# Nanobody variants against a Shewanella VCBS domain-containing protein

The surface covered by this nanobody, on a VCBS domain-containing protein from Shewanella, consisted mostly of strands rich in serine and aspartate. A strand methionine and an adjoining loop formed a hydrophobic patch, and a helical stretch added exposed alanines.

Target sequence: LAAGFSVDNSGWIYDIANSLVQFLAVGETITLSFDVTVDDGNGGTDTDTVTVTITGTNDAPVLSIDMSGAVTEDVDVVAGMLSDSGVLSFTDVDINDSHSVGSSYNGDVLWSGGALDQATQDALAAGFSVDNSGWSYDIANSLVQFLAVGETITLSFDVTVDDGNGGTDTDTVTVTITGTNDAPVLSID

Starting nanobody sequence: ELQLVESGGGLVQAGGSLTVSCAASGRTFNIHAMAWSRQAPGKERELVAGILRSGFTFYADTVKGRFTISRDNAKNTLYLQMNSLKPEDTAMYYCAAAASRGWGRRGSEAYWGQGTQVTVSG

The predicted pose of the binder on its target:
Amino acid sequence: LAAGFSVDNSGWIYDIANSLVQFLAVGETITLSFDVTVDDGNGGTDTDTVTVTITGTNDAPVLSIDMSGAVTEDVDVVAGMLSDSGVLSFTDVDINDSHSVGSSYNGDVLWSGGALDQATQDALAAGFSVDNSGWSYDIANSLVQFLAVGETITLSFDVTVDDGNGGTDTDTVTVTITGTNDAPVLSID
Amino acid sequence: ELQLVESGGGLVQAGGSLTVSCAASGRTFNIHAMAWSRQAPGKERELVAGILRSGFTFYADTVKGRFTISRDNAKNTLYLQMNSLKPEDTAMYYCAAAASRGWGRRGSEAYWGQGTQVTVSG
């Protein structure tokens, strides 16, 4: 801990790895004192004490995530699937915490062309998944063949990072599915 | 890189059963979907069945009720159990995977195996 203290002619810095003080419970403190002596070059010296206080916290993690996904019927189909994915990351000043990432469907599916039956809604919602590095959305292209040109389906998912100690952060990913039934347009001159 | 190798294809009489498998190796932790597709001579490749990281499965109408897709995560192996086989099921069967590109990069990449031939005589 003392190795984190440094001083030069301009002032002092205290900098240590967070892991060295993670044993502190919320609100516990460590207080360190350093004597700093300045020599004026004329045989005089002056000594002051610098006090550094380190306080334990349990900060919630901060989530950063790609907040929108999009697939388009019949576009970039791989093995009969439409897919998109995004990245996520999170920070937590309590670096020793174990983190988990989960998702929850918001029940908000909306088709611009009308009502969807429950089985279709369930299949559309099942396409979202997440892990500690990112999210993915995958559906069968056949599931959405009913979409007319320009119609959309939207649905959203809350993604939550949990530090295992009561700290969480949540962001929402919105997925848009766009329909197309365009045959190639033949241009005849 | 992610590699997919199919096995278990062969000749089967109509009405019979066959299991094909696909072993995934390499960077398997980013896989979020896997599927079987097939291509018969002179036809386009078509989806047969898929399975998502969540465990959700989906099937082409032509195989629903006869084929079962499953995945063994401990072995990184995808299976397709094919029952009540018909001559029209004759095709090259391909394993496919969608995997995210990795930390800091958005998007997914598709990976394909080389295929295993299934021939149903009738």
């Amino acid at each position: 801990l003392a190795a984190g203290f440094s001083v030069d002619n301009s002032g002092w810095i205290y900098d240590i790895a967070n892991s060295l003080v993670q044993f502190l419970a919320v609100g516990e403190t460590i207080t360190l004192s350093f004597d700093v002596t300045v020599d004026d070059g004329n045989g005089g010296t002056d000594t002051d004490t610098v006090t550094v206080t380190i306080t334990g916290t349990n900060d919630a993690p901060v989530l950063s995530i790609d907040m929108s996904g999009a697939v388009t019927e019949d576009v970039d189909v791989v093995a009969g699937m439409l897919s998109d994915s995004g990245v996520l990351s999170f920070t937590d000043v309590d670096i020793n915490d174990s983190h988990s990432v989960g998702s929850s469907y918001n029940g908000d599916v909306l088709w611009s062309g009308g009502a969807l039956d429950q089985a279709t809604q369930d299949a559309l919602a099942a396409g979202f998944s997440v892990d500690n590095s990112g999210w993915s959305y995958d559906i069968a292209n056949s599931l959405v063949q009913f979409l007319a040109v320009g119609e959309t389906i939207t649905l959203s998912f809350d993604v939550t990072v949990d530090d295992g100690n009561g700290g969480t952060d949540t962001d929402t990913v919105t997925v848009t599915i766009t329909g197309t039934n365009d045959a190639p347009v033949l241009s005849i001159d | 890189e992610l590699q997919l190798v199919e096995s278990g294809g062969g000749l089967v009489q109509a009405g019979g059963s066959l299991t094909v498998s696909c072993a995934a190796s390499g960077r398997t932790f980013n896989i979020h979907a896997m599927a079987w597709s097939r291509q018969a001579p002179g036809k386009e490749r078509e989806l047969v069945a898929g399975i998502l990281r969540s465990g959700f499965t989906f099937y082409a109408d032509t195989v629903k009720g006869r084929f079962t897709i499953s995945r063994d995560n401990a072995k990184n192996t995808l299976y397709l159990q094919m029952n009540s086989l018909k001559p029209e099921d004759t095709a090259m069967y391909y394993c496919a995977a969608a995997a995210s590109r990795g930390w800091g990069r958005r998007g997914s990449e598709a990976y394909w195996g080389q295929g295993t031939q299934v021939t149903v005589s009738g």

All structures and binding effects described here were computed, and none was measured. Numbering runs sequentially along each chain and follows no antibody scheme. Each round was built on and compared with the best design so far, called the template.

## CDR3 and the hydrophobic patch

In round 1, S100G was predicted to hurt binding. Ser100 in CDR3 had only grazed target Ser85, and the variant could not be placed reliably on the target. Glycine may have loosened the loop.

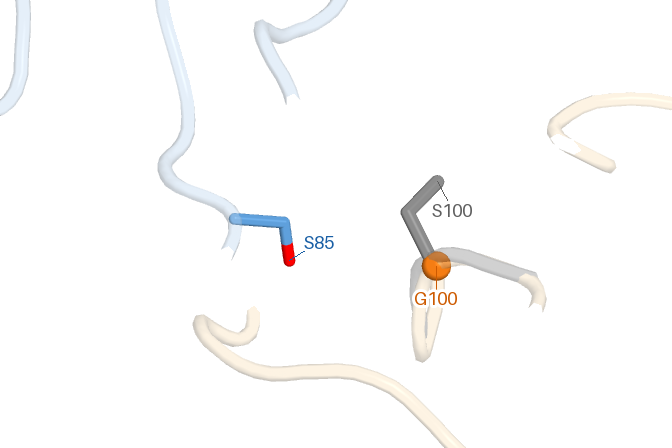
S100G is shown near target Ser85, with the old side chain gray, the new one orange and target residues blue. Each close-up shows one of several predicted models, with close polar atoms joined by dashes; the discussion ignores those that don't recur across predictions.

With A110V in round 2, the modelled association was disfavored relative to the template. Ala110 in CDR3 had rested against target Val78, but the valine variant gave no trustworthy structure to explain the loss.

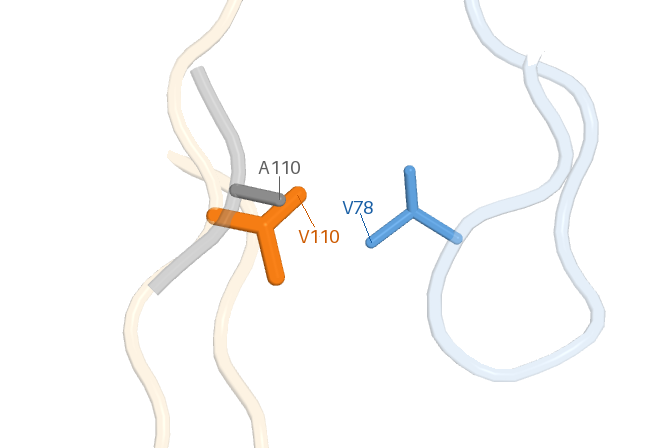
A110V is shown with target Val78.

When A98I was introduced in round 3, the predicted complex was far tighter. Ala98 in CDR3 had scarcely reached target Met81, Ser83 and Asp138, whereas isoleucine packed against Met81 and Ser83. The larger hydrophobic side chain probably filled space that alanine had left empty. This variant became the template.

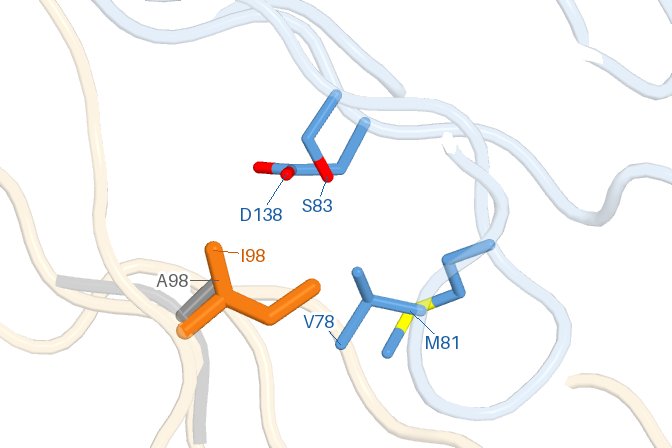
A98I is shown with target Val78, Met81, Ser83 and Asp138.

In round 4, computed binding strength for A33G with I98L was lower than for the template. In CDR1, Ala33 had lain against target Met81 and Asp138, while glycine only brushed Met81. Leu98 kept target Met81 but traded Ser83 for Val78. Elsewhere, binder Ser54 lost its hydrogen bond to the backbone of target Ala126. Either replacement could have spoiled the fit.

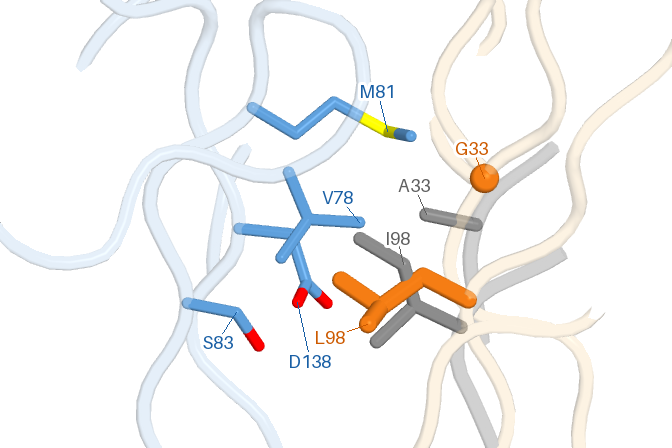
I98L and A33G are shown with target Val78, Met81, Ser83 and Asp138.

## CDR2 at the middle of the site

Round 5 combined L52Y and I98Q, and the variant was predicted to bind far less strongly than the template. Leu52 in CDR2 had contacted target Asp138; tyrosine also reached Gly127 and Ile139 and hydrogen-bonded to the Ala140 backbone. Gln98 touched target Val78 and Ser83 but left Met81. A polar amide may have suited that patch poorly, though the tyrosine could also have been costly despite its added contacts.

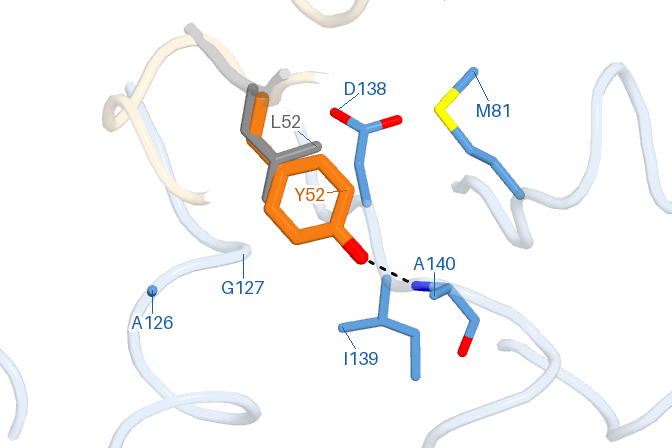
L52Y is shown with target residues including Gly127, Asp138, Ile139 and Ala140.

In round 6, A33Y with L52H was predicted to hurt binding badly. Tyr33 kept target Met81 and hydrogen-bonded to the Ala79 backbone, but gave up Asp138. His52 stayed on target Asp138, bonded to its backbone and reached Met81. Binder Phe58 and Ile98 both lost Met81, suggesting that the new rings crowded out existing packing.

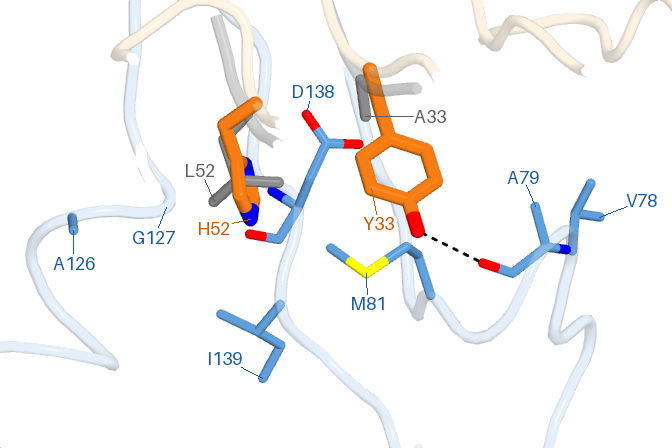
L52H and A33Y are shown with target residues including Ala79, Met81 and Asp138.

## The helical edge and the strand around target Asp84

For S54A with R106N in round 7, the modelled association was strongly disfavored. Ala54 in CDR2 lacked the hydroxyl that had bonded to target Ala126. Arg106 in CDR3 had formed a salt bridge with target Asp84, hydrogen-bonded to the Ser68 and Ser85 backbones, and leaned on Asp66 and Gly86. The shorter, neutral asparagine held no lasting contact. The nanobody shifted, and its Arg105 took over Asp84 and Ser68, apparently without making up the loss.

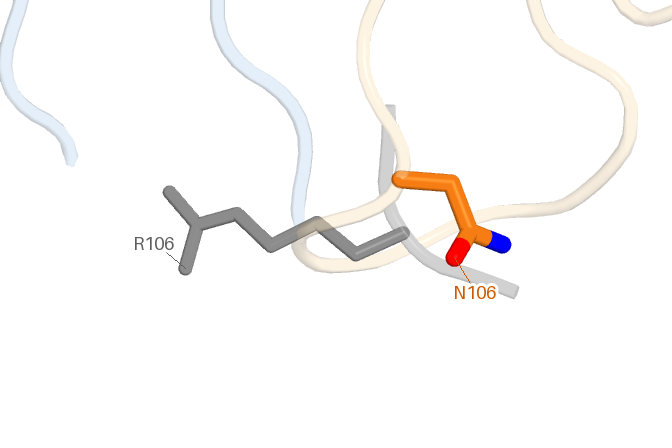
R106N is shown with the old binder laid onto the new pose and no target residue close enough to draw.

When S54A was paired with R106V in round 8, the predicted complex was far weaker than the template's. The bond to target Ala126 again disappeared, and Val106 only skimmed target Asp66, Ser85 and Val87. The nanobody moved, and its Ser108 lost a hydrogen bond to Ser85. Losing arginine's charge and reach plausibly mattered, but neither round separated that from S54A.

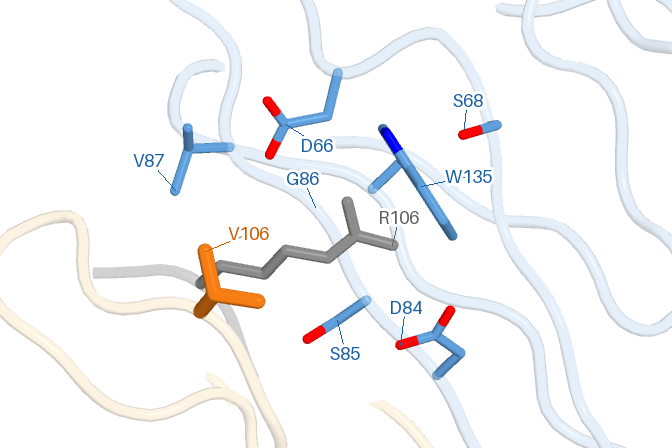
R106V is shown with target residues including Asp66, Asp84, Ser85 and Val87.

In round 9, computed binding strength for S54N with F56Y was higher than for the template. Asn54 kept the bond to the target Ala126 backbone, added another to the Phe128 backbone and packed against Ser129. Tyr56, also in CDR2, covered target Ala123 and Ala126 as phenylalanine had. Binder Leu52 gained target Gly127 and binder Arg53 bonded to the Ser129 backbone, while binder His32 stopped packing against Asp138. The amide may have matched the exposed backbone better, although its effect was not isolated. Both replacements entered the template.

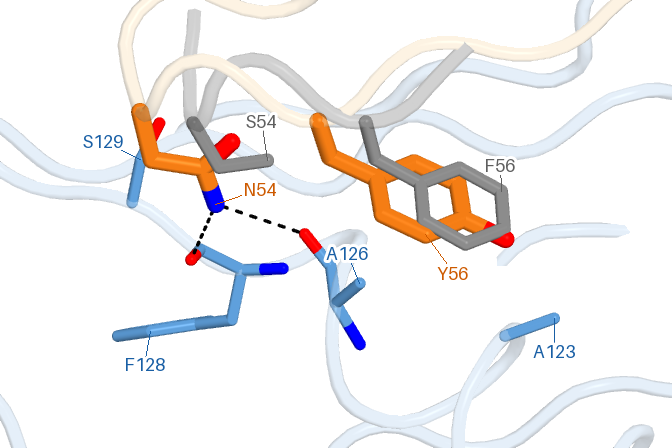
F56Y and S54N are shown with target Ala123, Ala126, Phe128 and Ser129.

## The strand around target Ser129 and the rim

Round 10 combined A33K and R53Y, and the variant was expected to bind far less strongly. Arg53 in CDR2 had formed a salt bridge with target Asp131, hydrogen-bonded to Ser129 and Ser136, and lain along Ser129 and Val130. Binder Ala33 had sat against target Met81 and Asp138. No dependable arrangement emerged for the variant, so lost charge pairing and crowding by lysine remained conjectures.

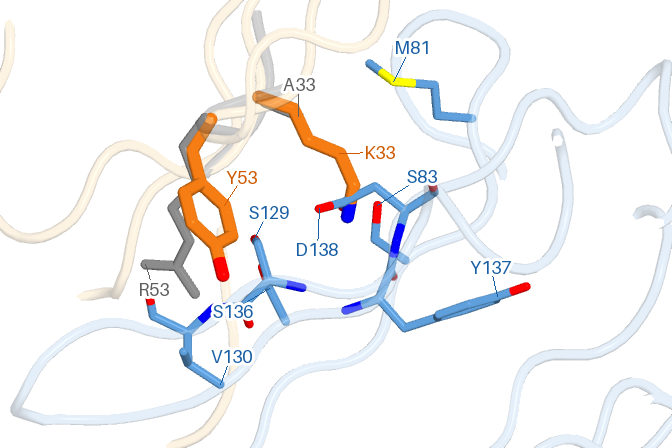
R53Y and A33K are shown laid onto the earlier design's pose, with target residues including Met81, Ser129, Ser136 and Asp138.

In round 11, N30G with W103R was predicted to help binding. Neither position 30 in CDR1 nor position 103 in CDR3 touched the target consistently, before or after, so the contacts did not explain the gain. Both replacements were carried into the template.

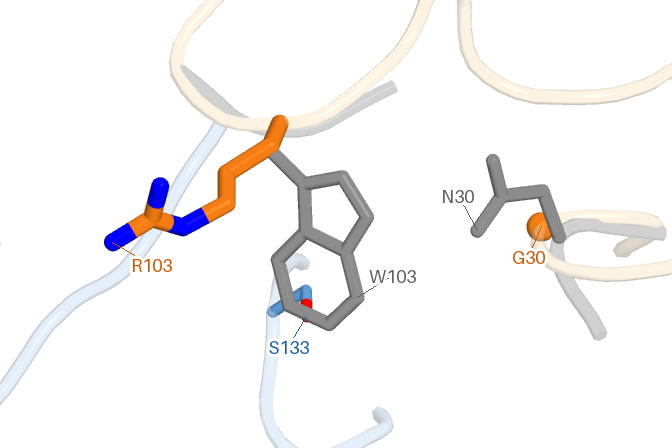
W103R and N30G are shown with target Ser133.

For R53T with R106H in round 12, the modelled association was heavily disfavored. Thr53 retained only a faint touch on target Ser129. His106 packed against and hydrogen-bonded to target Asp84, but lacked arginine's salt bridge and backbone bonds. The nanobody shifted, and its His32 lost target Ser136 and Asp138. The shorter, largely neutral side chains seemed poor substitutes on this acidic surface.

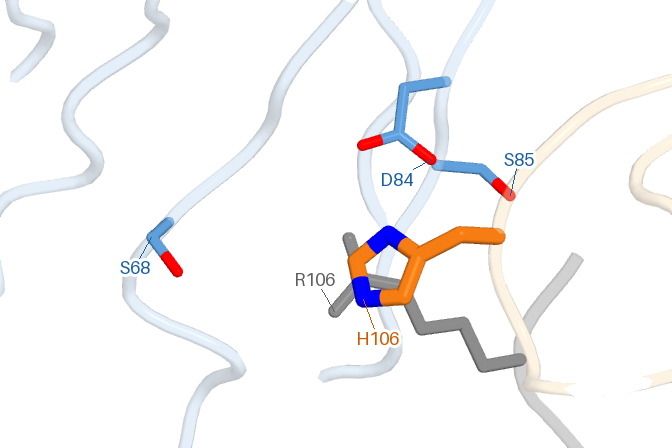
R106H is shown with target Ser68, Asp84 and Ser85, with the old binder laid onto the new pose.

## Around target Val78

When A33R and I98V were introduced in round 13, the predicted complex was much weaker. In the template, Ala33 contacted target Met81 and Asp138, and Ile98 by then lay against target Val78 and Met81. The variant's placement was too uncertain to assign contacts. Arginine may have been too bulky, valine too short, or both.

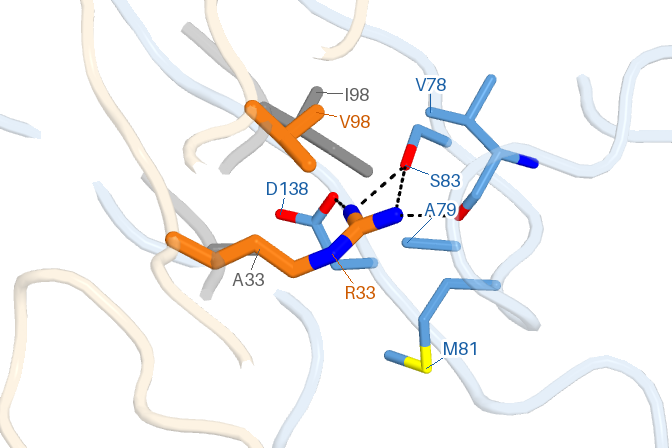
A33R and I98V are shown with target residues including Val78, Met81 and Asp138.

In round 14, computed binding strength for A110L was about level with the template, which was retained. Leucine rested on target Val78 just as alanine had. Size alone therefore seemed unlikely to explain round 2; valine's branching near the backbone, or the different template, might have been responsible.

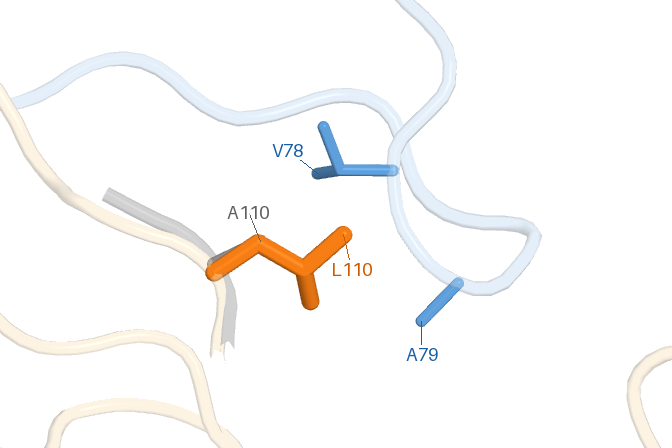
A110L is shown with target Val78 and Ala79.

## The serine and aspartate strands

Round 15 combined R53D and I98R, and the variant was predicted to bind far less strongly. Asp53 kept only a hydrogen bond to target Ser129 and probably faced repulsion from Asp131. Arg98 contacted target Val78 and bonded to Ser83 but lost Met81. Binder Arg106 gained a salt bridge with target Asp66, while binder Ser108 lost its bond to Ser85.

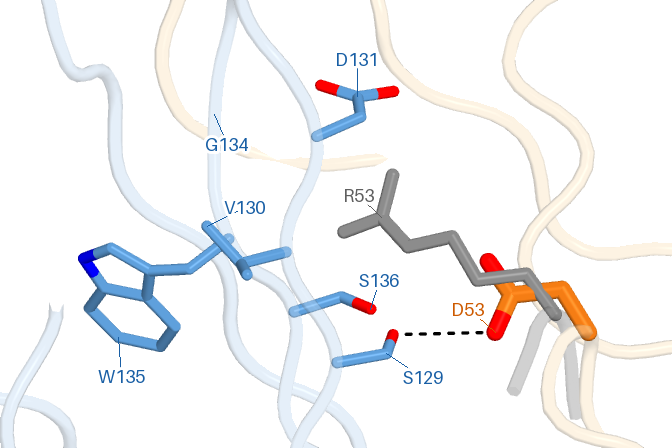
R53D is shown with target residues including Ser129, Asp131 and Ser136.

In round 16, R53Y alone was predicted to hurt binding severely. Tyrosine made only glancing contact with target Ser129, giving up the Asp131 salt bridge and the bonds to Ser129 and Ser136. Neighboring binder Asn54 also lost its bond to target Phe128. This isolated replacement gave the clearest evidence that position 53 benefited from arginine, probably for its reach, charge and hydrogen bonding.

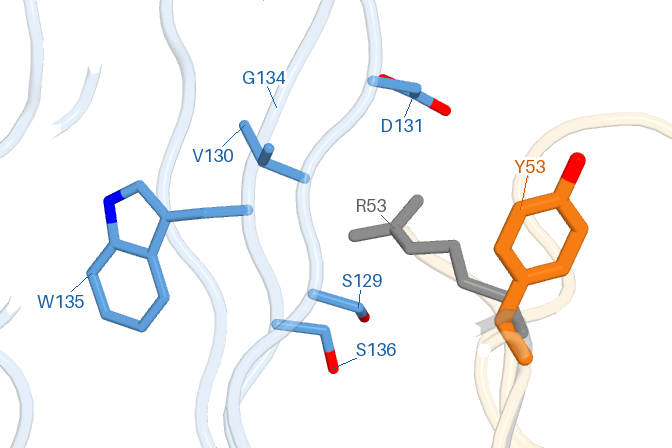
R53Y is shown with target residues including Ser129, Val130, Asp131 and Ser136.

For R53H with R106N in round 17, the modelled association was strongly disfavored. His53 merely lay against target Ser129, and Asn106 had no persistent partner, leaving neither position paired with its aspartate. The nanobody shifted, and its His32, Asn54 and Ser108 lost hydrogen bonds. A new backbone bond from binder Gly104 to target Ser85 apparently did not compensate.

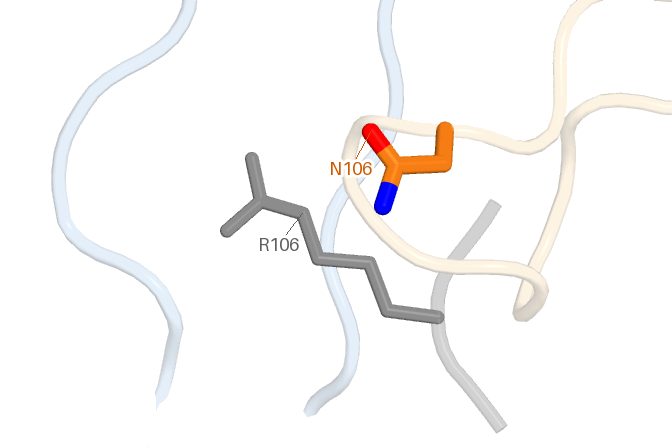
R106N is shown with the old binder overlaid on the new pose and no target residue near enough to draw.

## The whole interface

The best design overall was the round 11 variant, carrying N30G, S54N, F56Y, A98I and W103R. It was predicted to bind far better than the start, and its interface was modelled with confidence.

Final nanobody sequence: ELQLVESGGGLVQAGGSLTVSCAASGRTFGIHAMAWSRQAPGKERELVAGILRNGYTFYADTVKGRFTISRDNAKNTLYLQMNSLKPEDTAMYYCAAIASRGRGRRGSEAYWGQGTQVTVSG

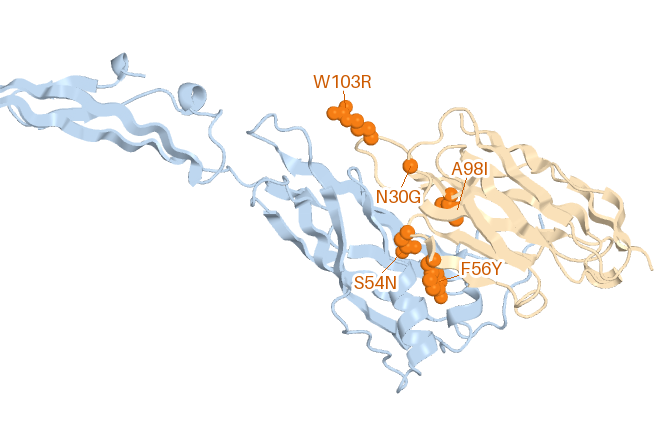
The final complex is shown with the target pale blue, the binder pale orange and side chains that differ from the start as orange spheres.

The predictions favored a hydrophobic center flanked by long, positive side chains. Isoleucine at binder position 98 suited target Val78 and Met81, supported by a small Ala33 and by Leu52 and Phe58. Binder Arg53 paired with target Asp131 and binder Arg106 with target Asp84, although Arg106 was never replaced alone. At the helical edge, the favored combination was a backbone-bonding Asn54 with an aromatic Tyr56. Binder His32 hydrogen-bonded to target Asp138, and binder Gly107 and Ser108 to target Ser85, while position 110 accepted alanine or leucine.

The predictions argued against Gly100, Val110 and giving up either interface arginine. They also disfavored glycine or bulky residues at 33, rings at 52 and the tested substitutes for Ile98, though that evidence came only from paired replacements.